# Side-chain changes in a minibinder against Echinostoma caproni KIF-binding protein

The starting design was a 65-residue minibinder with two helices, set against a helical surface of KIF-binding protein from Echinostoma caproni (possibly a single domain of it).

Target sequence: MNKESSKASLHYARKANQLAKRALTTFDEFLSTFVRTPGQQNSQKPRKFAEDEIRPVMLAHFYSARLHSRLITVNPNEYIRNITRSLAEYRIVVSIVENHVQYHPRSPVQNAEELKIARDMCNLLPVRLTRLARGEPIAAVNA

Starting design: MEDAEEEVDRLVEKQREIRRKKKLSKKDRLKVFEILLRIFDIVIDFIDLNKEKEEFRKRLKKKKR

This is the structural model for those sequences.
Amino acid sequence: MNKESSKASLHYARKANQLAKRALTTFDEFLSTFVRTPGQQNSQKPRKFAEDEIRPVMLAHFYSARLHSRLITVNPNEYIRNITRSLAEYRIVVSIVENHVQYHPRSPVQNAEELKIARDMCNLLPVRLTRLARGEPIAAVNA
Amino acid sequence: MEDAEEEVDRLVEKQREIRRKKKLSKKDRLKVFEILLRIFDIVIDFIDLNKEKEEFRKRLKKKKR
């Protein structure tokens, strides 16, 4: 193992995770501004979105889910936490779109490629989590 | 690498400036969304590029056994 290669890989991983944290912080700020408008103080029920709102909100949650699953770590417990958060975000994608389609059955958002991927990930990630919980290494689960 | 970090910093500050307005128009809200997507794109591309480089290095090491 090249010592300089190992140092460069660690530096890259730290920088990648720092950038990811900035993206996720910006995502939280977006949710505060875009999704939680004045007058909507409880989030116990899915917010109804206008047709011009549904795609931005869906995409924000979709990219959050993708980023959580891509966070770099060698710690299995941290990886499980990241995958759990990714799954939660993919489930939100599906939930908000299905709720929207109930009220807007012709909305083109129901045909979004991101929705198809989110549904697939909602089926895949619980299996991945089960394998991780059984002690399979991160590399084996991602192969 | 510093280019990605500088661009993300610039975009973060830009969307924060928009969000500081007392009233956000529909245009302002969509601009914040567009900035968020650009930040996500930059960060995910940064992560994916490194994974491609690591896979190539692994193939080279395996070939030299």

The binder's second helix laid Phe33, Leu36, Leu37, Ile39, Phe40, Val43, Ile44, Phe46 and Ile47 along the target. Its first helix formed salt bridges with target Arg22 and Glu29. All structures and effects were computed from predicted complexes, and none was measured. Each variant was built on and compared with the template, the best design up to that point.

## 1. R19Y+K63L

Binder Arg19 formed a salt bridge with target Glu29 and a hydrogen bond with target Thr33, while binder Lys63 had no stable contact. Predicted binding improved, and this variant became the template.

Tyr19 gave up the polar bonds and rested against target Thr33. Binder Val32 and Ile47 gained contacts with target Phe30 and Val74, respectively. The added nonpolar contact may have helped, but neither change could be credited alone.

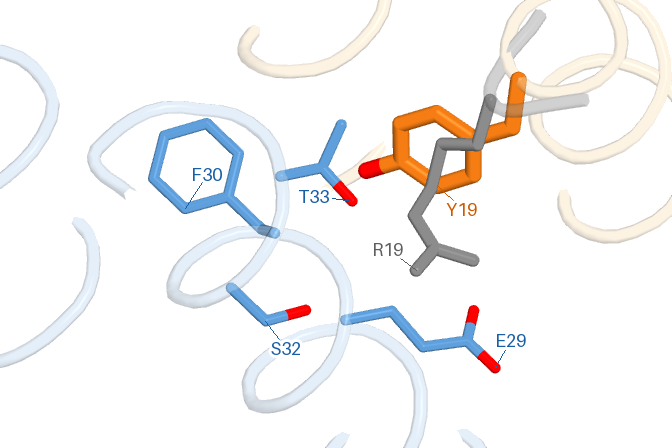
R19Y near target Glu29 and Thr33, with the old side chain gray, the new one orange and target residues blue. Dashes in these pictures mark polar contacts in a single prediction; some don't hold up in repeat predictions, and the text doesn't count them.

## 2. I39M+N50D

Binder Ile39 lay against target Ala23 and Thr26, and binder Asn50 against target Tyr12. The pair reduced predicted binding.

Both replacements kept those partners, so the contacts did not explain the loss. Methionine's flexibility or the new charge beside an aromatic ring may have carried a cost.

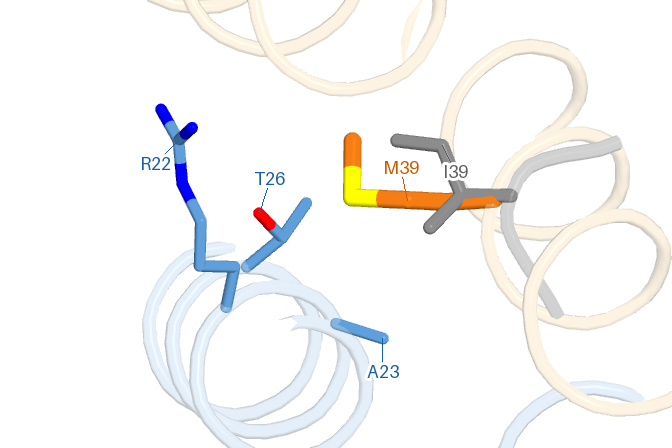
I39M beside target Arg22, Ala23 and Thr26.

## 3. F33H+E54Y

Binder Phe33 touched target Phe30, Pro56 and Leu59, and binder Glu54 hydrogen-bonded to target Ser9. Predicted binding was essentially unchanged, and the template stayed.

His33 reached the same residues, while Tyr54 leaned on target Ser9. A smaller, more polar ring apparently sufficed at position 33.

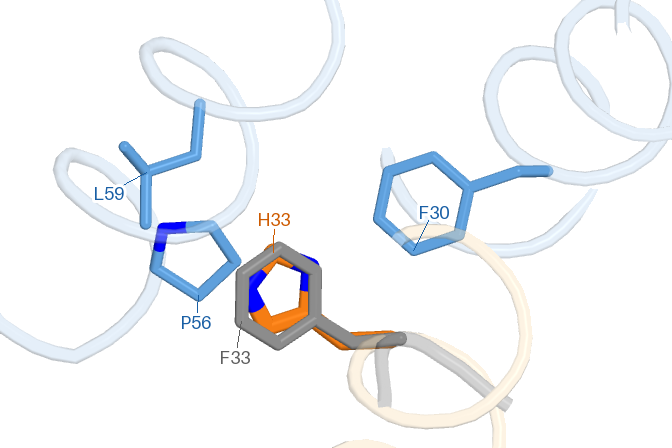
F33H with target Phe30, Pro56 and Leu59.

## 4. L24T+D41E+F46Q

Binder Leu24 and Asp41 only grazed target Thr33 and Tyr63, respectively. Binder Phe46 covered target Tyr12, Lys15, Ala16 and Leu19. This combination reduced predicted binding.

Thr24 and Glu41 made no lasting contact, and Gln46 retained only target Leu19. Losing the broad aromatic face at position 46 was the likeliest cause, although that change was not tested alone.

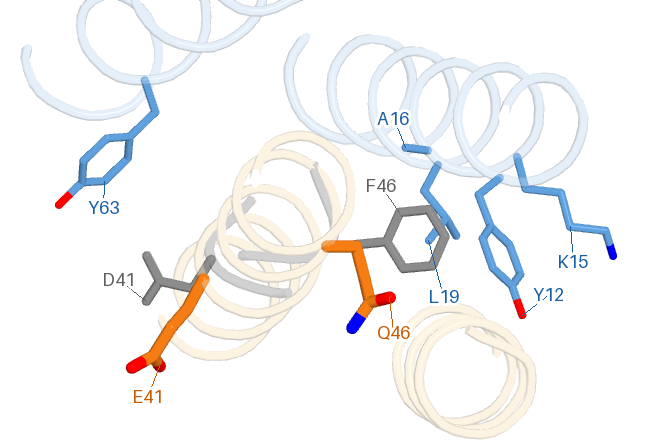
F46Q and D41E with target Tyr12, Lys15, Ala16, Leu19 and Tyr63.

## 5. Q15I+F40E

Binder Gln15 brushed target Thr26, while binder Phe40 sat among target Ala23, Phe27, Tyr63, Ser64 and Leu67. Predicted binding fell.

Ile15 had no stable partner. Glu40 kept target Tyr63 and formed a salt bridge with target Arg66, but left the rest of the pocket. The ion pair probably could not repay the lost hydrophobic packing.

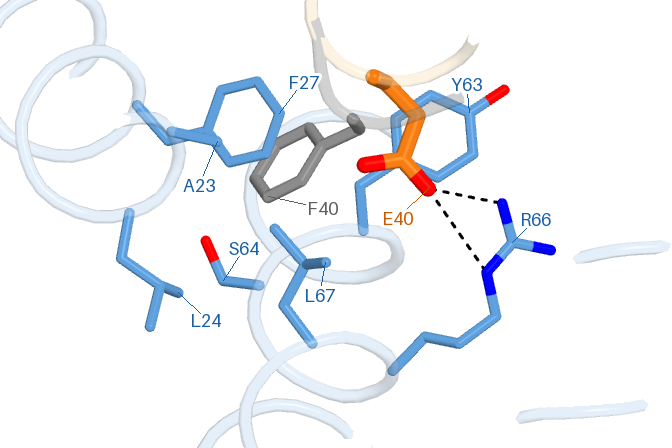
F40E with target Phe27, Tyr63, Arg66 and Leu67.

## 6. E54D+R57K

Binder Glu54 hydrogen-bonded to target Ser9, and binder Arg57 had no regular partner. These charge-preserving changes left predicted binding about level, and neither was kept.

Neither Asp54 nor Lys57 held a contact, suggesting that the bond to target Ser9 contributed little.

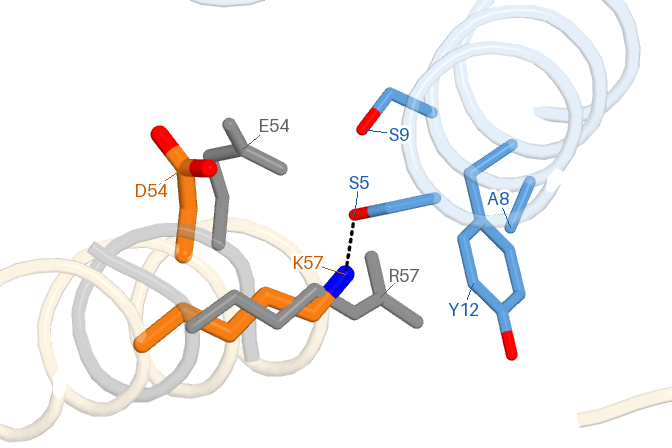
E54D and R57K near target Ser9 and Tyr12.

## 7. V32I+K51E

Binder Val32 touched target Phe30, and binder Lys51 made glancing contact with target Thr73. No clear difference in predicted binding emerged, so the template stood.

Ile32 met target Phe34 instead, and Glu51 hydrogen-bonded to target Thr73. Binder Leu36 and Ile39 lost some packing, so gains and losses may have cancelled.

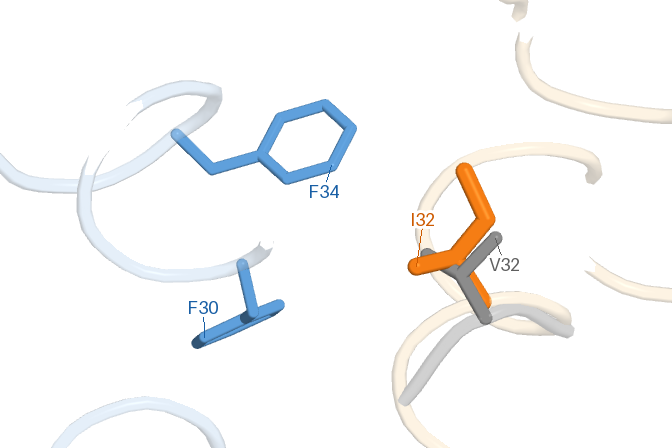
V32I beside target Phe30 and Phe34.

## 8. M1G+F40V+K53E

Binder Met1 and Lys53 had no stable contacts, whereas binder Phe40 filled the pocket between target Ala23, Phe27, Tyr63, Ser64 and Leu67. Predicted binding was greatly reduced.

Val40 reached only target Phe27 and Tyr63, and neighboring binder residues lost packing too. Gly1 skimmed target Lys15, and Glu53 remained free. Valine is hydrophobic but was probably too short for this pocket.

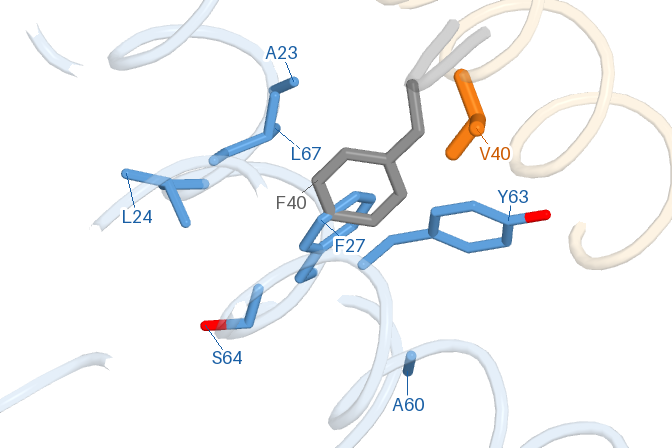
F40V with target Ala23, Phe27, Tyr63 and Leu67.

## 9. K51R+E54K

Binder Lys51 lay just within reach of target Thr73, and binder Glu54 bonded to target Ser9. Predicted binding hardly moved, and the template was retained.

Arg51 remained marginal, and Lys54 lost the hydrogen bond. Tolerance of a charge reversal again suggested a minor role for that bond.

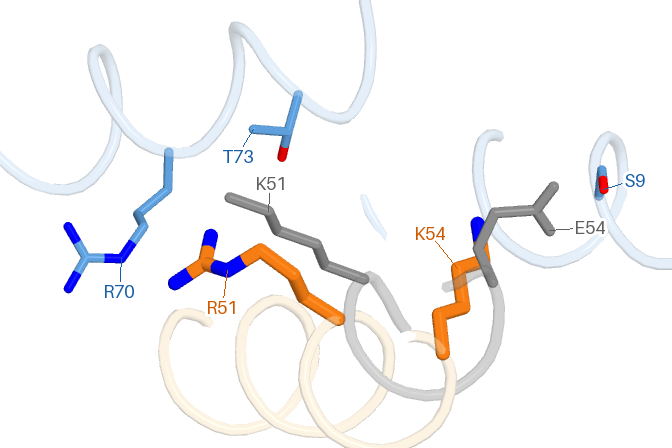
K51R and E54K with target Ser9, Arg70 and Thr73.

## 10. F40Y+E54N

Binder Phe40 occupied the pocket around target Phe27 and Tyr63, and binder Glu54 hydrogen-bonded to target Ser9. The result was reduced predicted binding.

Tyr40 kept all of phenylalanine's partners, but binder Ile44 lost target Leu67. Asn54 only grazed target Ser9. Since position 54 had tolerated other changes, the added hydroxyl was the likelier cause, perhaps fitting poorly in a largely nonpolar space.

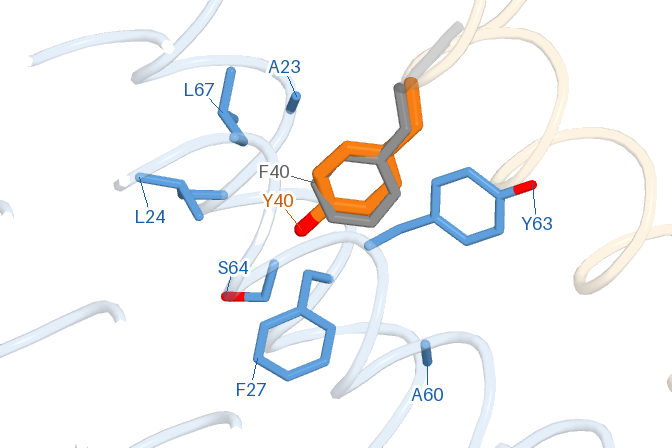
F40Y among target Ala23, Phe27, Tyr63, Ser64 and Leu67.

## 11. Y19R+E54Y+L60F

Binder Tyr19 rested on target Thr33, binder Glu54 bonded to target Ser9, and binder Leu60 had no steady partner. Together the changes improved predicted binding, making this the new template, with Leu63 carried along.

Arg19 restored the salt bridge to target Glu29 and hydrogen-bonded to target Ser32 and Thr33. Binder Gln15 and Lys26 regained polar bonds to target Glu29 and Asp52, respectively. Tyr54 had little contact and Phe60 no lasting one. The polar network may have helped, but replacing Arg19 had also accompanied a gain in variant 1, so the source of the improvement remained uncertain.

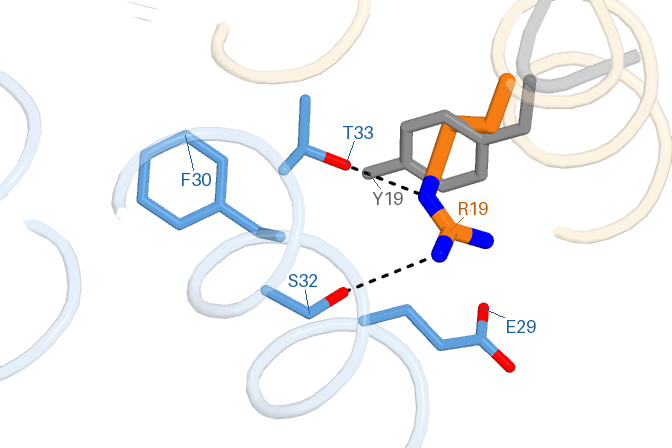
Y19R with target Glu29, Ser32 and Thr33.

## 12. D41Q+E55G+K62P

Binder Asp41 brushed target Tyr63, while binder Glu55 and Lys62 made no stable contact. Predicted binding was effectively unchanged, and the variant was set aside.

Gln41 and Pro62 had no regular partners, and Gly55 skimmed target Ser9. Glycine and proline usually destabilize helices, but here they probably lay too far along the tail to disturb the main interface.

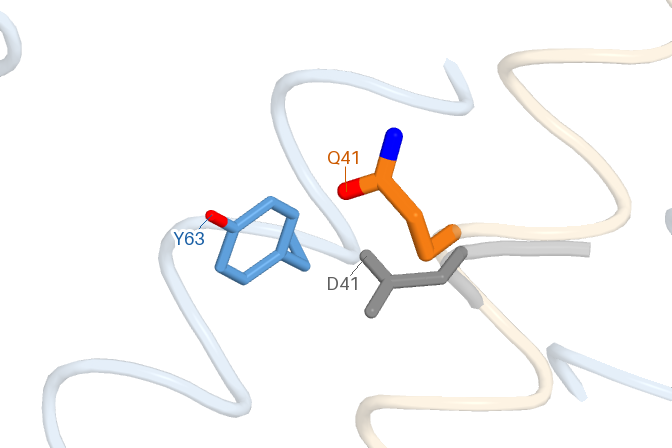
D41Q near target Tyr63.

## 13. R19I+F40V

Binder Arg19 bonded to target Glu29, Ser32 and Thr33, and binder Phe40 filled its pocket. A large reduction in predicted binding followed.

Ile19 touched target Glu29 and Thr33 without polar bonds, and Val40 again reached only target Phe27 and Tyr63. The resemblance to variant 8 implicated the underfilled pocket, though losing arginine may have contributed.

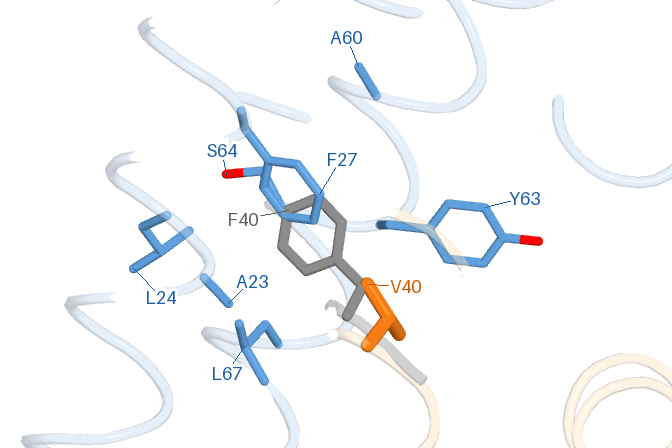
F40V beside target Phe27, Tyr63, Ser64 and Leu67.

## 14. K23Q+V43A+F46N

Binder Lys23 had no steady partner. Binder Val43 touched target Leu19 and Ala20, and binder Phe46 spanned target Tyr12, Lys15, Ala16 and Leu19. Predicted binding dropped sharply.

Gln23 stayed free, Ala43 touched target Leu67 instead, and Asn46 kept only target Leu19. Shrinking side chains on adjacent helical turns probably stripped much of the nonpolar cover from this patch.

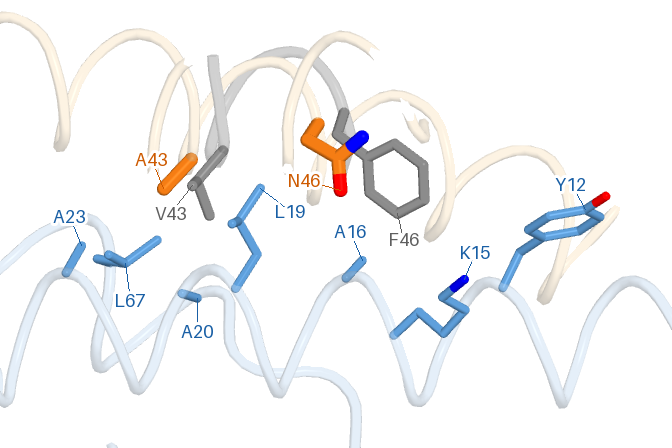
F46N and V43A with target Tyr12, Lys15, Ala16, Leu19, Ala20 and Leu67.

## 15. F33T+D41Q

Binder Phe33 lay against target Phe30, Pro56 and Leu59, and binder Asp41 grazed target Tyr63. The variant roughly matched the template in predicted binding and did not replace it.

Binder Thr33 kept target Phe30 and Pro56 but lost Leu59, while Gln41 remained marginal. Together with variant 3, this suggested that position 33 did not need a large ring.

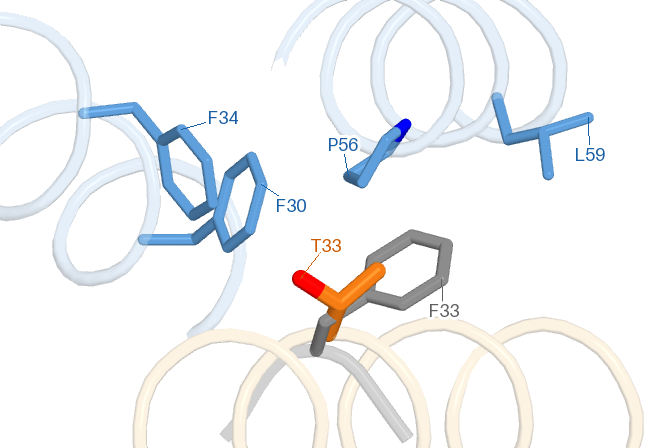
F33T with target Phe30, Pro56 and Leu59.

## 16. Q15M+F40R+N50D

Binder Gln15 touched target Thr26 and hydrogen-bonded to target Glu29. Binder Phe40 sat in its pocket, and binder Asn50 lay against target Tyr12. Predicted binding was much reduced.

The binder shifted on the target. Met15 kept its neighbors without the hydrogen bond, Asp50 almost left target Tyr12, and Arg40 engaged only target Tyr63. A long, charged side chain probably could not seat the helix as phenylalanine had.

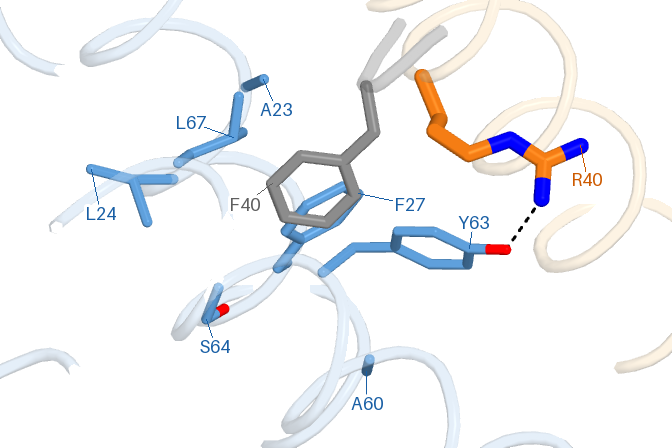
F40R with target Phe27, Tyr63 and Leu67.

## 17. F40M+K64L

Binder Phe40 contacted target Ala23, Phe27, Tyr63, Ser64 and Leu67, while binder Lys64 had no lasting contact. These changes greatly reduced predicted binding.

Met40 lost target Ala23 and Ser64, the binder moved, and Leu64 found no partner. Even a sizeable hydrophobic chain seemed insufficient, pointing to a need for a flat, rigid ring.

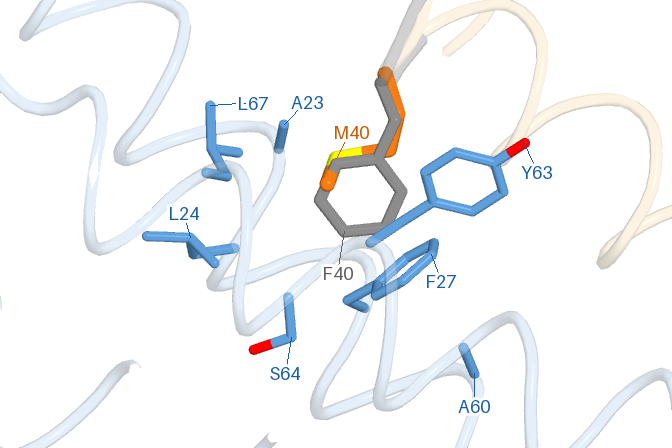
F40M among target Ala23, Phe27, Tyr63, Ser64 and Leu67.

## 18. Q15F+K62P

Binder Gln15 touched target Thr26 and bonded to target Glu29, and binder Lys62 had no stable partner. Predicted binding stayed about the same, leaving the template in place.

Phe15 lay against target Thr26, Glu29 and Phe30, while Pro62 remained free. The added packing may have offset the missing hydrogen bond.

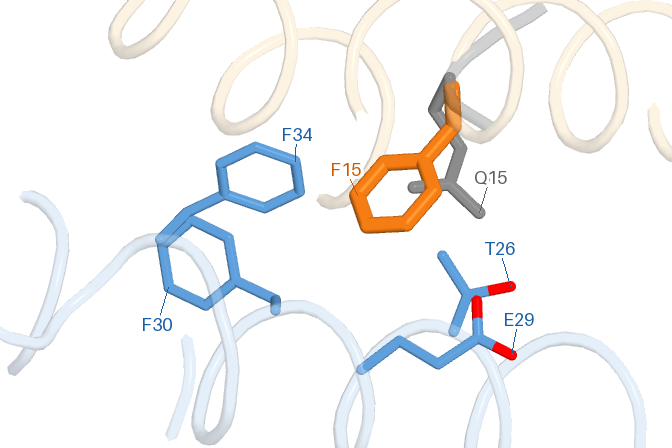
Q15F with target Thr26, Glu29 and Phe30.

## Final design and interface preferences

Variant 11 was the best design overall, with a confidently modelled interface and better predicted binding than the start.

Final design: MEDAEEEVDRLVEKQREIRRKKKLSKKDRLKVFEILLRIFDIVIDFIDLNKEKYEFRKRFKKLKR

Its net changes were E54Y+L60F+K63L. All lay toward the binder's C-terminus and made little or no target contact, so direct contacts did not explain the gain.

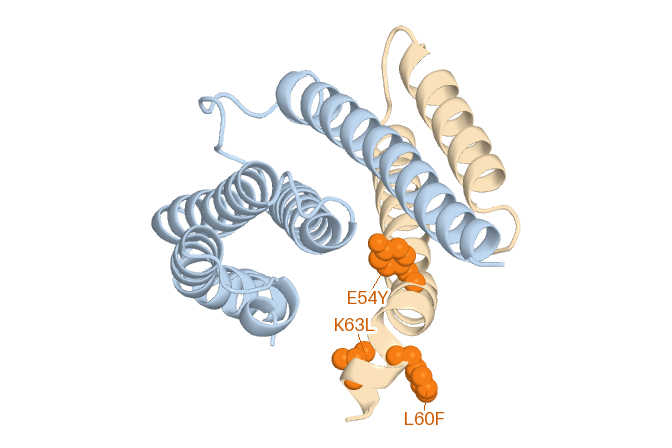
The final complex, with the target pale blue, the binder pale orange and side chains that differ from the start as orange spheres.

The predictions favored, above all, phenylalanine at binder position 40, in the pocket formed by target Ala23, Phe27, Tyr63, Ser64 and Leu67. Every variant with a smaller, flexible, charged or hydroxyl-bearing replacement fared worse, although each carried other changes too. They also favored Phe46 and Val43 over the patch around target Leu19, where shrinking these side chains or making position 46 polar accompanied losses. Ile39 and Asn50 were preferred to methionine and aspartate as a pair.

Around this core, the best model retained hydrophobic Leu36, Leu37, Ile44 and Ile47, and paired binder Asp9, Arg16, Lys26 and Asp48 with target Arg22, Glu29, Asp52 and Arg70, respectively. None of these positions was varied. Arginine suited binder position 19 but was not essential, and positions 15, 32, 33, 41, 51 and 54 tolerated alternatives. The predictions thus favored varying the margins while avoiding added charge or lost bulk at the hydrophobic center.